# Fitting an antibody to the helical face of a mobilization protein

The binder, an antibody Fv, covers a largely helical surface of a Chroococcidiopsis mobilization protein, where charged, polar and hydrophobic side chains lie side by side. All structures and binding effects here are computed estimates that experiments would have to confirm.

Target sequence: MKIEKQKKNNRVTVRFNDRDYTEVKKKAKKSNTTVAEYIERSALRRELPTPPTINQVLVYQNLGKARELTFTIRNTCKLYGDRTVPTTEIMSLLEAMENHIQAAGMEAYGLGKIRTNIETATKNKEEVA

Starting binder: VH: EVQLVESGGGLVQPKGSLKLSCAASGFTFSNIFMNWVRQAPGKGLEWVARIYDKADDYVTYYADSVKDRFTISRDDSQSMLYLQMNNLKTEDTAMYYCVRGNFDYWGQGTSVTVSS VL: DIQMTQSPASLSASVGETVTITCRASGNIYNFLAWFQQKQGKSPQLLVYNADKLADGVPSRFSGSGSGTQYSLKINSLQPEDFGSYYCQHDLGSPLTFGGGTKLEIK

The predicted pose of the binder on its target:
Amino acid sequence: MKIEKQKKNNRVTVRFNDRDYTEVKKKAKKSNTTVAEYIERSALRRELPTPPTINQVLVYQNLGKARELTFTIRNTCKLYGDRTVPTTEIMSLLEAMENHIQAAGMEAYGLGKIRTNIETATKNKEEVA
Amino acid sequence: EVQLVESGGGLVQPKGSLKLSCAASGFTFSNIFMNWVRQAPGKGLEWVARIYDKADDYVTYYADSVKDRFTISRDDSQSMLYLQMNNLKTEDTAMYYCVRGNFDYWGQGTSVTVSS
Amino acid sequence: DIQMTQSPASLSASVGETVTITCRASGNIYNFLAWFQQKQGKSPQLLVYNADKLADGVPSRFSGSGSGTQYSLKINSLQPEDFGSYYCQHDLGSPLTFGGGTKLEIK
Repeated sequence: MKIEKQKKNNRVTVRFNDRDYTEVKKKAKKSNTTVAEYIERSALRRELPTPPTINQVLVYQNLGKARELTFTIRNTCKLYGDRTVPTTEIMSLLEAMENHIQAAGMEAYGLGKIRTNIETATKNKEEVA
Repeated sequence: EVQLVESGGGLVQPKGSLKLSCAASGFTFSNIFMNWVRQAPGKGLEWVARIYDKADDYVTYYADSVKDRFTISRDDSQSMLYLQMNNLKTEDTAMYYCVRGNFDYWGQGTSVTVSS
Repeated sequence: DIQMTQSPASLSASVGETVTITCRASGNIYNFLAWFQQKQGKSPQLLVYNADKLADGVPSRFSGSGSGTQYSLKINSLQPEDFGSYYCQHDLGSPLTFGGGTKLEIK
């Protein structure tokens, strides 16, 4: 006995507007399949992006804040011109930026990537040294 | 002399739209990031939006109260700052100020009234 | 987001007196704090930036101080032209927030 096909016991109804249905029909015809076959195969071959988790949102927010601090550094230097480096102000901005980068790393911690990133960062330090 | 001159304010109905302009002169506008700040009648100051210059990719930021309704933009060739305000609400009634990035120069303001 | 709490909300003082206005941030703003003066019917004007640096043309009777989350504006030897409203503001990054303001009335 060969097992070429499993029974298709599940039914799902989808609706298309007229323009989109015409496009799907064209694609199915070009592939020599029925519309149902075309939809089924396309769905099985395609991954939709997952919505970001709350931890991923917090990672993106902290990296966004860190990016704006680079703008603040540039514009603080413009305020002081070329005469005197505003060392205290720049060091404070770097500290704030480091805190946001660290917070982004901690938010990613539960994905297993924090442990991998820590190991990679340690390895990179040893290779540079 | 640095000058910032706002225009385009007026009376508008709720859910309406209005576009504010700010003409800048006396400095190299293209090298400076810019803000809009508003003040409701008899109230304090509220930051509305910021746009960075070309060196910072013209990145924009908005207060939560106006996000997705207001759009800040700039035209460096004409030294103009803009604020497109859509879906206006009565709480948007305020004097709107054009402000240089480090807040050292403020325009005279343009008045926006959102009322039925 | 960082909130700015400013006190007092209003203040009356005589010419020649010294007054202090305070501003508290809900988190560390790393001395990225400015003070503004707004006279009736006019635009705000920058007085102090980076907590303690006077803007150009501001009289030396104004001074700013503080660090972390606590900041102050001091006006020595109050003059008649000093009446108006005063605002603090952080500018560490977006969103920027202002204090609620202090109305200074001169007798």

Numbering is sequential along each chain. Binder residues are marked heavy-chain or light-chain; all others belong to the target. Each round is compared with the working design, the best so far.

## Round 1

Problem: Heavy-chain Asp56 packs against Phe71, forms a salt bridge with Arg74 and hydrogen-bonds to Asn75. Heavy-chain Ala55 grazes Arg74, and light-chain Tyr49 has no steady contact. Should heavy-chain Ala55→Tyr and Asp56→Tyr, with light-chain Tyr49→Leu, bind worse than the working design?

Solution: Yes, far worse by prediction, so the starting design stays. No reliable pose emerges. Trading a paired charge for bulky rings may be responsible, but the swaps cannot be separated.

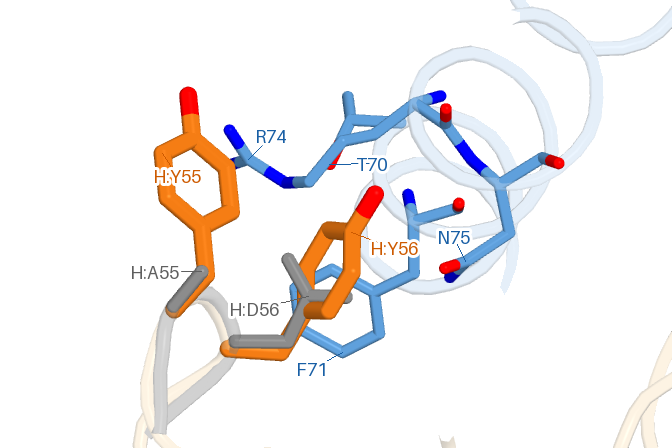
Heavy-chain Asp56→Tyr and Ala55→Tyr overlaid on the earlier pose near Phe71, Arg74 and Asn75, with old side chains gray, new ones orange and target residues blue. Only one of the repeated predictions is pictured each time, with dashes for its possible hydrogen bonds; the text follows the consensus of the predictions, so the two can differ.

## Round 2

Problem: Heavy-chain Asp56 pairs with Arg74, light-chain Phe32 rests on Leu93, and light-chain Asn50 brushes Glu89. What is the binding outcome of heavy-chain Asp56→Lys with light-chain Phe32→Arg and Asn50→Asp?

Solution: A large predicted reduction, again without a trustworthy pose, and the swaps are dropped. Lysine beside Arg74 and aspartate beside Glu89 would both set like charges together, a plausible cause.

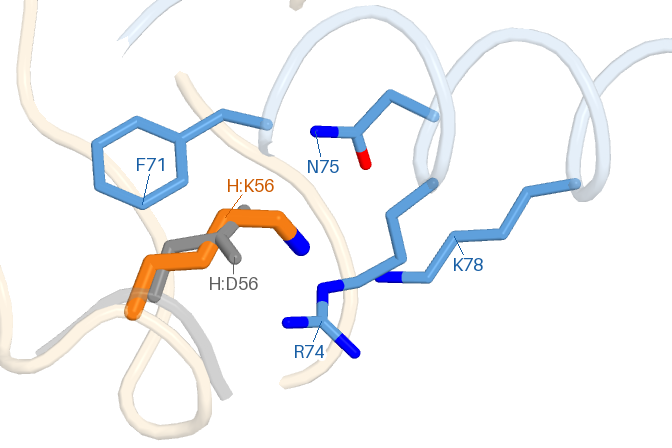
Heavy-chain Asp56→Lys overlaid on the earlier pose near Phe71, Arg74, Asn75 and Lys78.

## Round 3

Problem: Light-chain Asn31 has no steady partner, and light-chain Gly93 only skims Glu68. Would light-chain Asn31→Arg and Gly93→Ile hurt the binder's grip?

Solution: No, they are predicted to improve it, and both enter the working design. The arginine forms a salt bridge with Glu89, while the isoleucine packs against Lys65, Glu68 and Leu69. Added charge pairing and hydrophobic cover apparently outweigh the bonds that heavy-chain Arg50 and Tyr52 lose with Glu68.

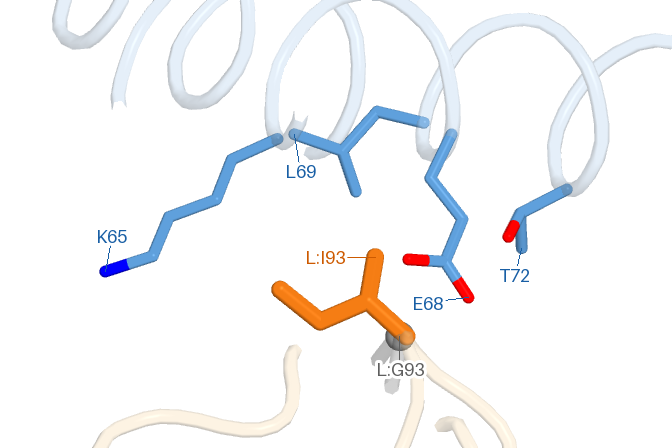
Light-chain Gly93→Ile beside Lys65, Glu68, Leu69 and Thr72.

## Round 4

Problem: Heavy-chain Asn31 makes a backbone hydrogen bond with Lys78, heavy-chain Ile32 has no steady contact, and heavy-chain Ala55 grazes Arg74. Should heavy-chain Asn31→Leu, Ile32→Leu and Ala55→Ile weaken binding?

Solution: Yes, the modelled binding is worse, and none is kept. The new isoleucine packs on Arg74, but the Lys78 bond disappears, as does the one between heavy-chain Asp56 and Asn75. Hydrophobic contact seems poor compensation on this polar patch.

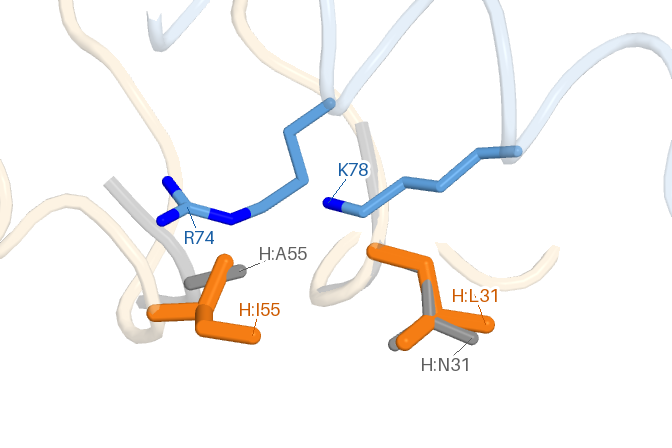
Heavy-chain Ala55→Ile and Asn31→Leu near Arg74 and Lys78, with the old binder overlaid on the new pose.

## Round 5

Problem: Light-chain Leu92 packs on Leu69 and makes a backbone hydrogen bond with Thr72. Light-chain Ile93 covers Lys65, Glu68 and Leu69, and heavy-chain Ala55 grazes Arg74. What comes of heavy-chain Ala55→Ser with light-chain Leu92→Phe and Ile93→Tyr?

Solution: A reduction in predicted binding, so the working design stands. The serine hydrogen-bonds to Lys78, and the rings reach further, to Leu93, Ala96 and His100. However, Thr72 loses both the backbone bond and its packing with light-chain Phe32, suggesting that the rings disturb the fit.

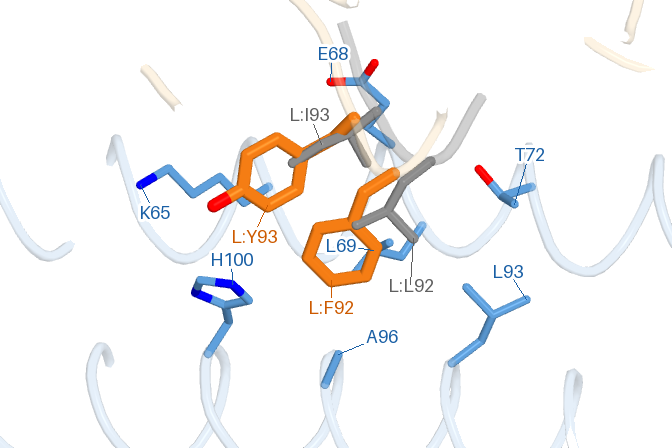
Light-chain Leu92→Phe and Ile93→Tyr among Lys65, Glu68, Leu69, Thr72, Leu93, Ala96 and His100.

## Round 6

Problem: Heavy-chain Ala55 grazes Arg74, light-chain Lys53 now brushes Tyr80, and light-chain Leu96 lacks a steady contact. Would heavy-chain Ala55→Glu with light-chain Lys53→Arg and Leu96→His loosen the grip?

Solution: No, the grip is expected to improve, and all three carry forward. The glutamate forms salt bridges with Arg74 and Lys78, a likely benefit on this basic patch. The arginine packs on Tyr80, though close to the like-charged Arg83, and the histidine just reaches Glu68.

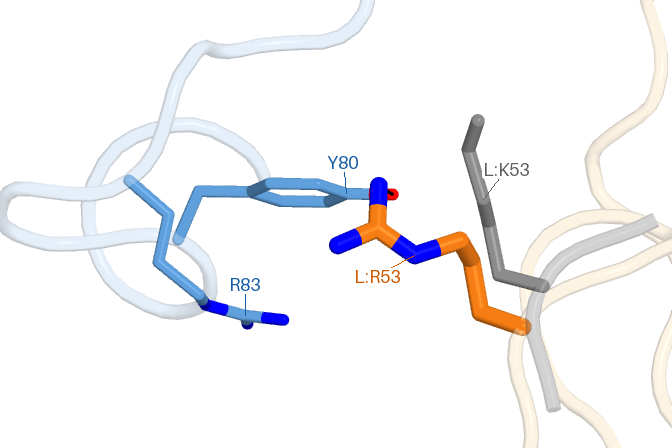
Light-chain Lys53→Arg beside Tyr80 and Arg83.

## Round 7

Problem: Heavy-chain Glu55 bridges Arg74 and Lys78. Light-chain Tyr49 now packs on Leu79 and Tyr80 and hydrogen-bonds to Arg83, while light-chain Asp91 skims Thr72. Should heavy-chain Glu55→His with light-chain Tyr49→Met and Asp91→Ser bind worse?

Solution: Yes, predicted binding falls, and the swaps are set aside. Histidine lacks the negative charge for those bridges, methionine finds no steady contact, and light-chain Arg31 releases Glu89. Any of these losses could contribute.

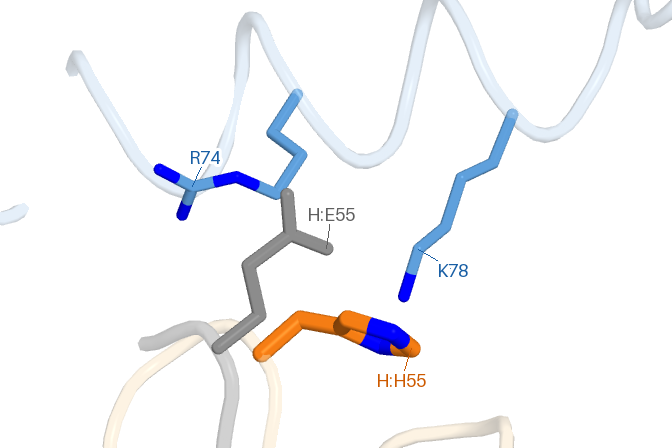
Heavy-chain Glu55→His beside Arg74 and Lys78.

## Round 8

Problem: Heavy-chain Asn31 bonds to Lys78, and heavy-chain Asn102 brushes Leu79. Light-chain Phe32 now lies against Thr72, Thr76, Glu89 and Leu93. How does binding respond to heavy-chain Asn31→Gln and Asn102→Glu with light-chain Phe32→Tyr?

Solution: It drops sharply in the model, and nothing is kept. The tyrosine retains most of the packing and hydrogen-bonds to Thr76, but the glutamine loses the Lys78 bond and heavy-chain Asp56 loosens from Arg74 and Asn75. These changes do not fully explain so large a drop.

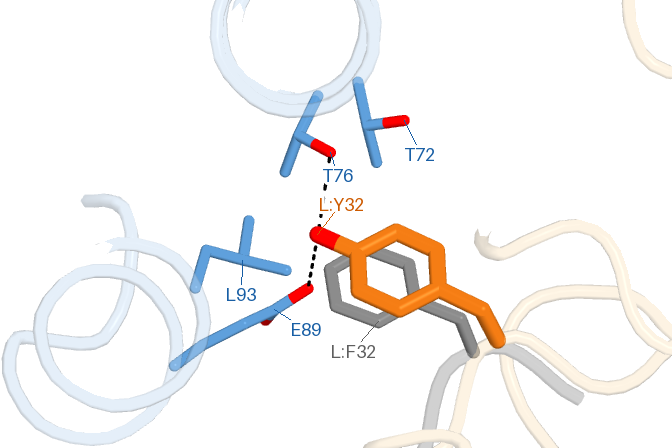
Light-chain Phe32→Tyr among Thr72, Thr76, Glu89 and Leu93.

## Round 9

Problem: Light-chain Tyr30 covers Ser92, Leu93 and Ala96. Light-chain Tyr49 holds Leu79, Tyr80 and Arg83, and light-chain Asn50 sits lightly against Leu79 and Tyr80. Would light-chain Tyr30→Lys, Tyr49→Phe and Asn50→Lys hurt binding?

Solution: Yes, they are predicted to weaken it and are discarded. The lysines pair with Glu95 and Glu89, but light-chain Arg31 gives up Glu89. The phenylalanine has no hydroxyl for Arg83 and hardly meets Leu79. The new bridges seem not to repay the lost contacts.

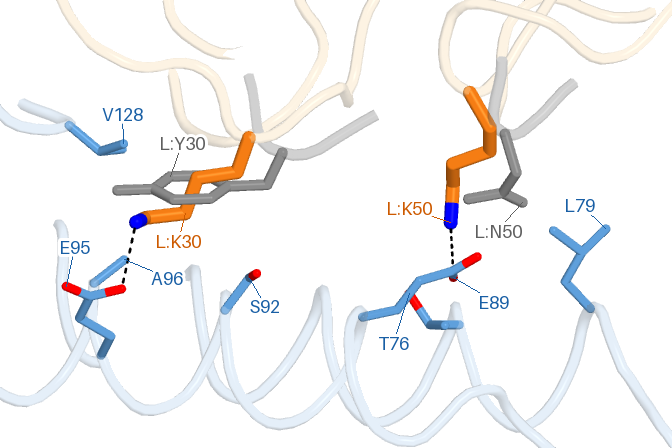
Light-chain Tyr30→Lys and Asn50→Lys near Leu79, Glu89, Ser92, Glu95 and Ala96.

## Round 10

Problem: Light-chain Leu92 and Ile93 both pack on Leu69, and the leucine's backbone bonds to Thr72. Should light-chain Leu92→Phe and Ile93→Tyr, now on their own, bind worse than the working design?

Solution: Yes, the pair is computed to be worse and is not kept. Both rings touch Leu69, but the Thr72 bond vanishes again and the tyrosine misses Glu68. Branched aliphatic side chains appear to fit better, though either ring could be responsible.

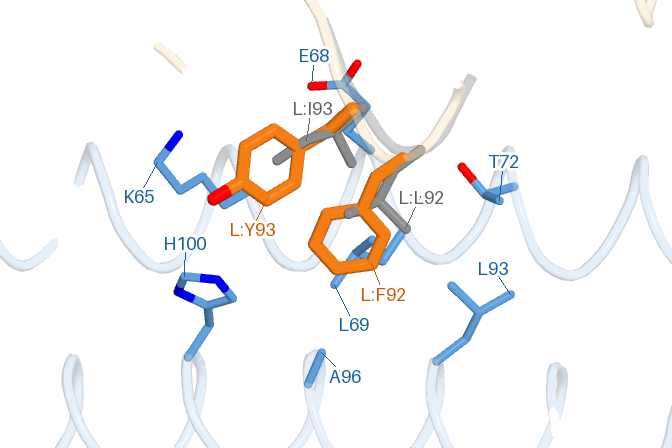
Light-chain Leu92→Phe and Ile93→Tyr near Lys65, Glu68, Leu69, Thr72 and Leu93.

## Round 11

Problem: Light-chain Arg31 pairs with Glu89, light-chain Phe32 spans Thr72, Thr76, Glu89 and Leu93, and light-chain Tyr49 holds Leu79, Tyr80 and Arg83. What is the outcome of light-chain Arg31→Ser, Phe32→Leu and Tyr49→Asp?

Solution: A predicted reduction, leaving the working design unchanged. The Glu89 bridge goes, the leucine keeps only Leu93, and the aspartate merely grazes Leu79. The smaller side chains probably cannot span this surface, and heavy-chain bonds to Lys78 also slip.

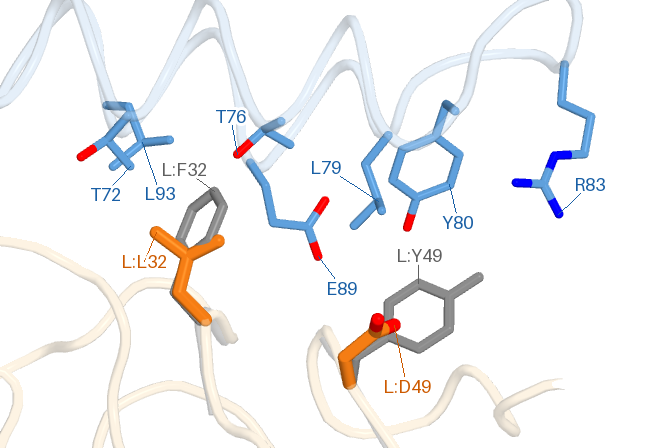
Light-chain Phe32→Leu and Tyr49→Asp near Thr72, Thr76, Leu79, Tyr80, Arg83, Glu89 and Leu93.

## Round 12

Problem: Heavy-chain Asp53 pairs with Lys78, light-chain Asp91 skims Thr72, and light-chain Ile93 covers Lys65, Glu68 and Leu69. Would heavy-chain Asp53→Thr with light-chain Asp91→Thr and Ile93→Gly weaken the grip?

Solution: Yes, the modelled grip weakens, and the swaps are dropped. Neither threonine makes steady contact, glycine gives up the packing, and the binder shifts. Removing anchors from both chains probably lets it slide.

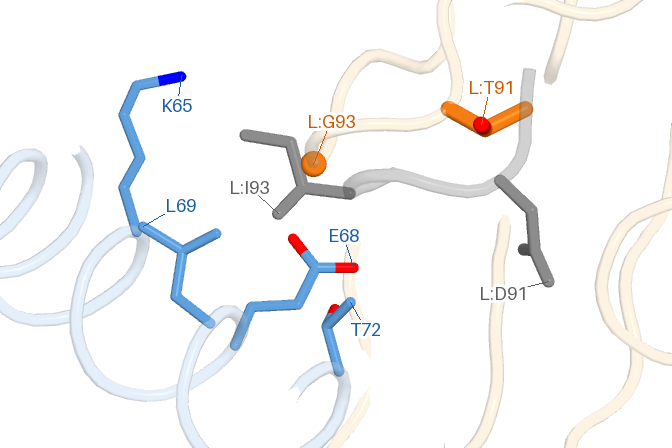
Light-chain Ile93→Gly and Asp91→Thr near Lys65, Glu68, Leu69 and Thr72.

## Round 13

Problem: Heavy-chain Tyr52 packs on Phe71, heavy-chain Asn102 brushes Leu79, and light-chain Ile93 covers Lys65, Glu68 and Leu69. Should heavy-chain Tyr52→Arg and Asn102→Thr with light-chain Ile93→Arg bind worse?

Solution: Yes, far worse by prediction, and none carries forward. With no dependable pose, the cause is uncertain, but charged arginines may be ill suited to covering Phe71 and Leu69.

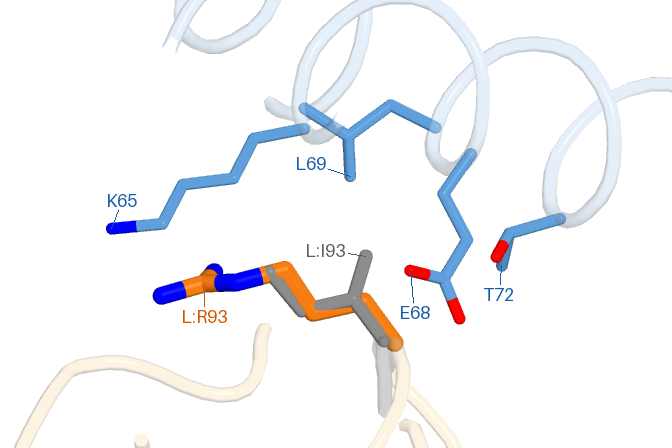
Light-chain Ile93→Arg overlaid on the earlier pose near Lys65, Glu68, Leu69 and Thr72.

## Round 14

Problem: Heavy-chain Thr28 has no steady contact, light-chain Phe32 spans Thr72, Thr76, Glu89 and Leu93, and light-chain Arg53 packs on Tyr80. What follows from heavy-chain Thr28→Asp with light-chain Phe32→His and Arg53→Lys?

Solution: Predicted binding declines, so the working design stays. The histidine retains only Leu93, the lysine scarcely meets Tyr80, and light-chain Arg31 loses Glu89. A smaller, more polar ring may leave this patch poorly filled.

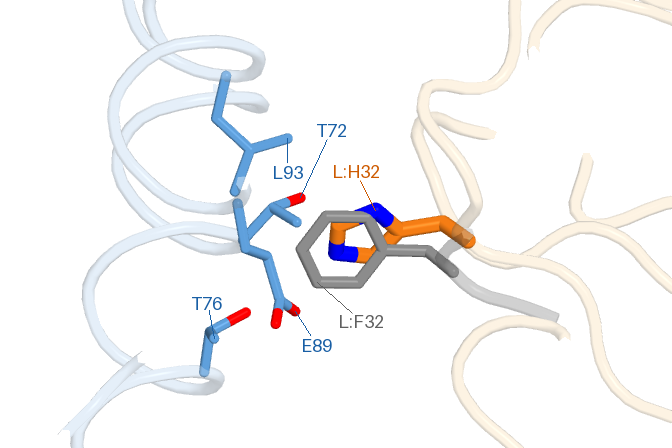
Light-chain Phe32→His among Thr72, Thr76, Glu89 and Leu93.

## Round 15

Problem: Heavy-chain Asn102 brushes Leu79, while heavy-chain Phe103 and light-chain Ile29 have no steady target contact. Would heavy-chain Asn102→Ser and Phe103→Tyr with light-chain Ile29→Val hurt the grip?

Solution: No, they are predicted to improve it, and all are kept. Their own contacts are essentially unchanged and do not explain the gain. Light-chain Asn50 acquires a hydrogen bond to Tyr80, perhaps through subtle loop repositioning.

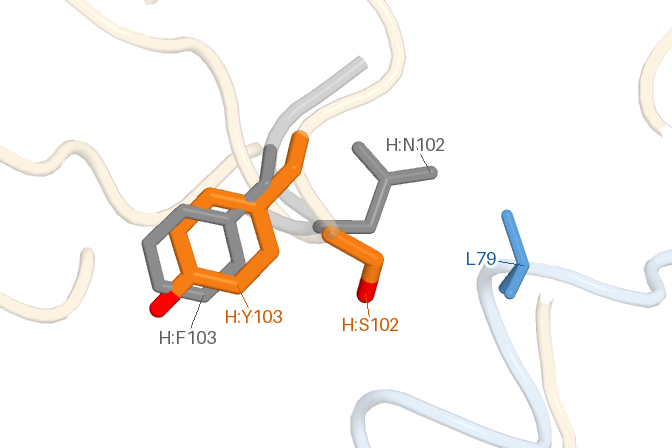
Heavy-chain Asn102→Ser and Phe103→Tyr, shown with Leu79.

## What this target wants from a binder

The best design combines the swaps from rounds 3, 6 and 15. It is predicted to bind far better than the start, with moderate confidence in the modelled interface.

Final binder: VH: EVQLVESGGGLVQPKGSLKLSCAASGFTFSNIFMNWVRQAPGKGLEWVARIYDKEDDYVTYYADSVKDRFTISRDDSQSMLYLQMNNLKTEDTAMYYCVRGSYDYWGQGTSVTVSS VL: DIQMTQSPASLSASVGETVTITCRASGNVYRFLAWFQQKQGKSPQLLVYNADRLADGVPSRFSGSGSGTQYSLKINSLQPEDFGSYYCQHDLISPHTFGGGTKLEIK

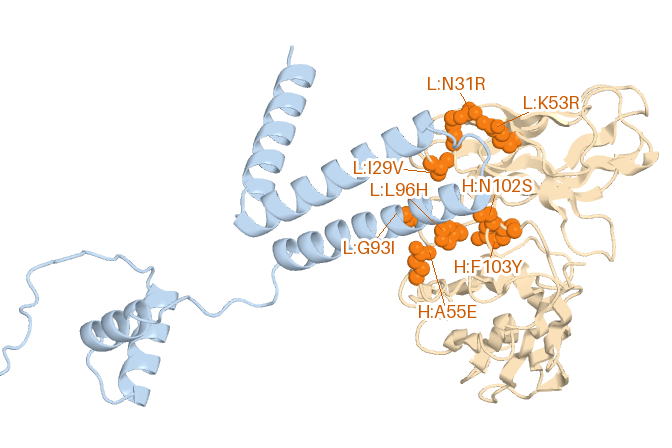
The final complex, with the target pale blue, the binder pale orange and side chains that differ from the start as orange spheres.

Because swaps came in groups, individual preferences are inferred. The predictions favor acidic side chains at heavy-chain 53, 55, 56 and 57, facing Arg67, Arg74 and Lys78, and arginine at light-chain 31, facing Glu89. They also favor keeping heavy-chain Asn31, whose backbone bonds to Lys78.

For packing, they favor heavy-chain Tyr52 against Phe71, light-chain Tyr30 and Phe32 around Leu93, and light-chain Tyr49 and Arg53 against Tyr80. Branched aliphatic side chains at light-chain 92 and 93 suit Leu69.

They disfavor removing the heavy-chain acids, putting charges in place of packing residues, shrinking the light-chain aromatics, or placing rings at both light-chain 92 and 93. A new contact often fails to raise predicted binding when established ones are lost along the way.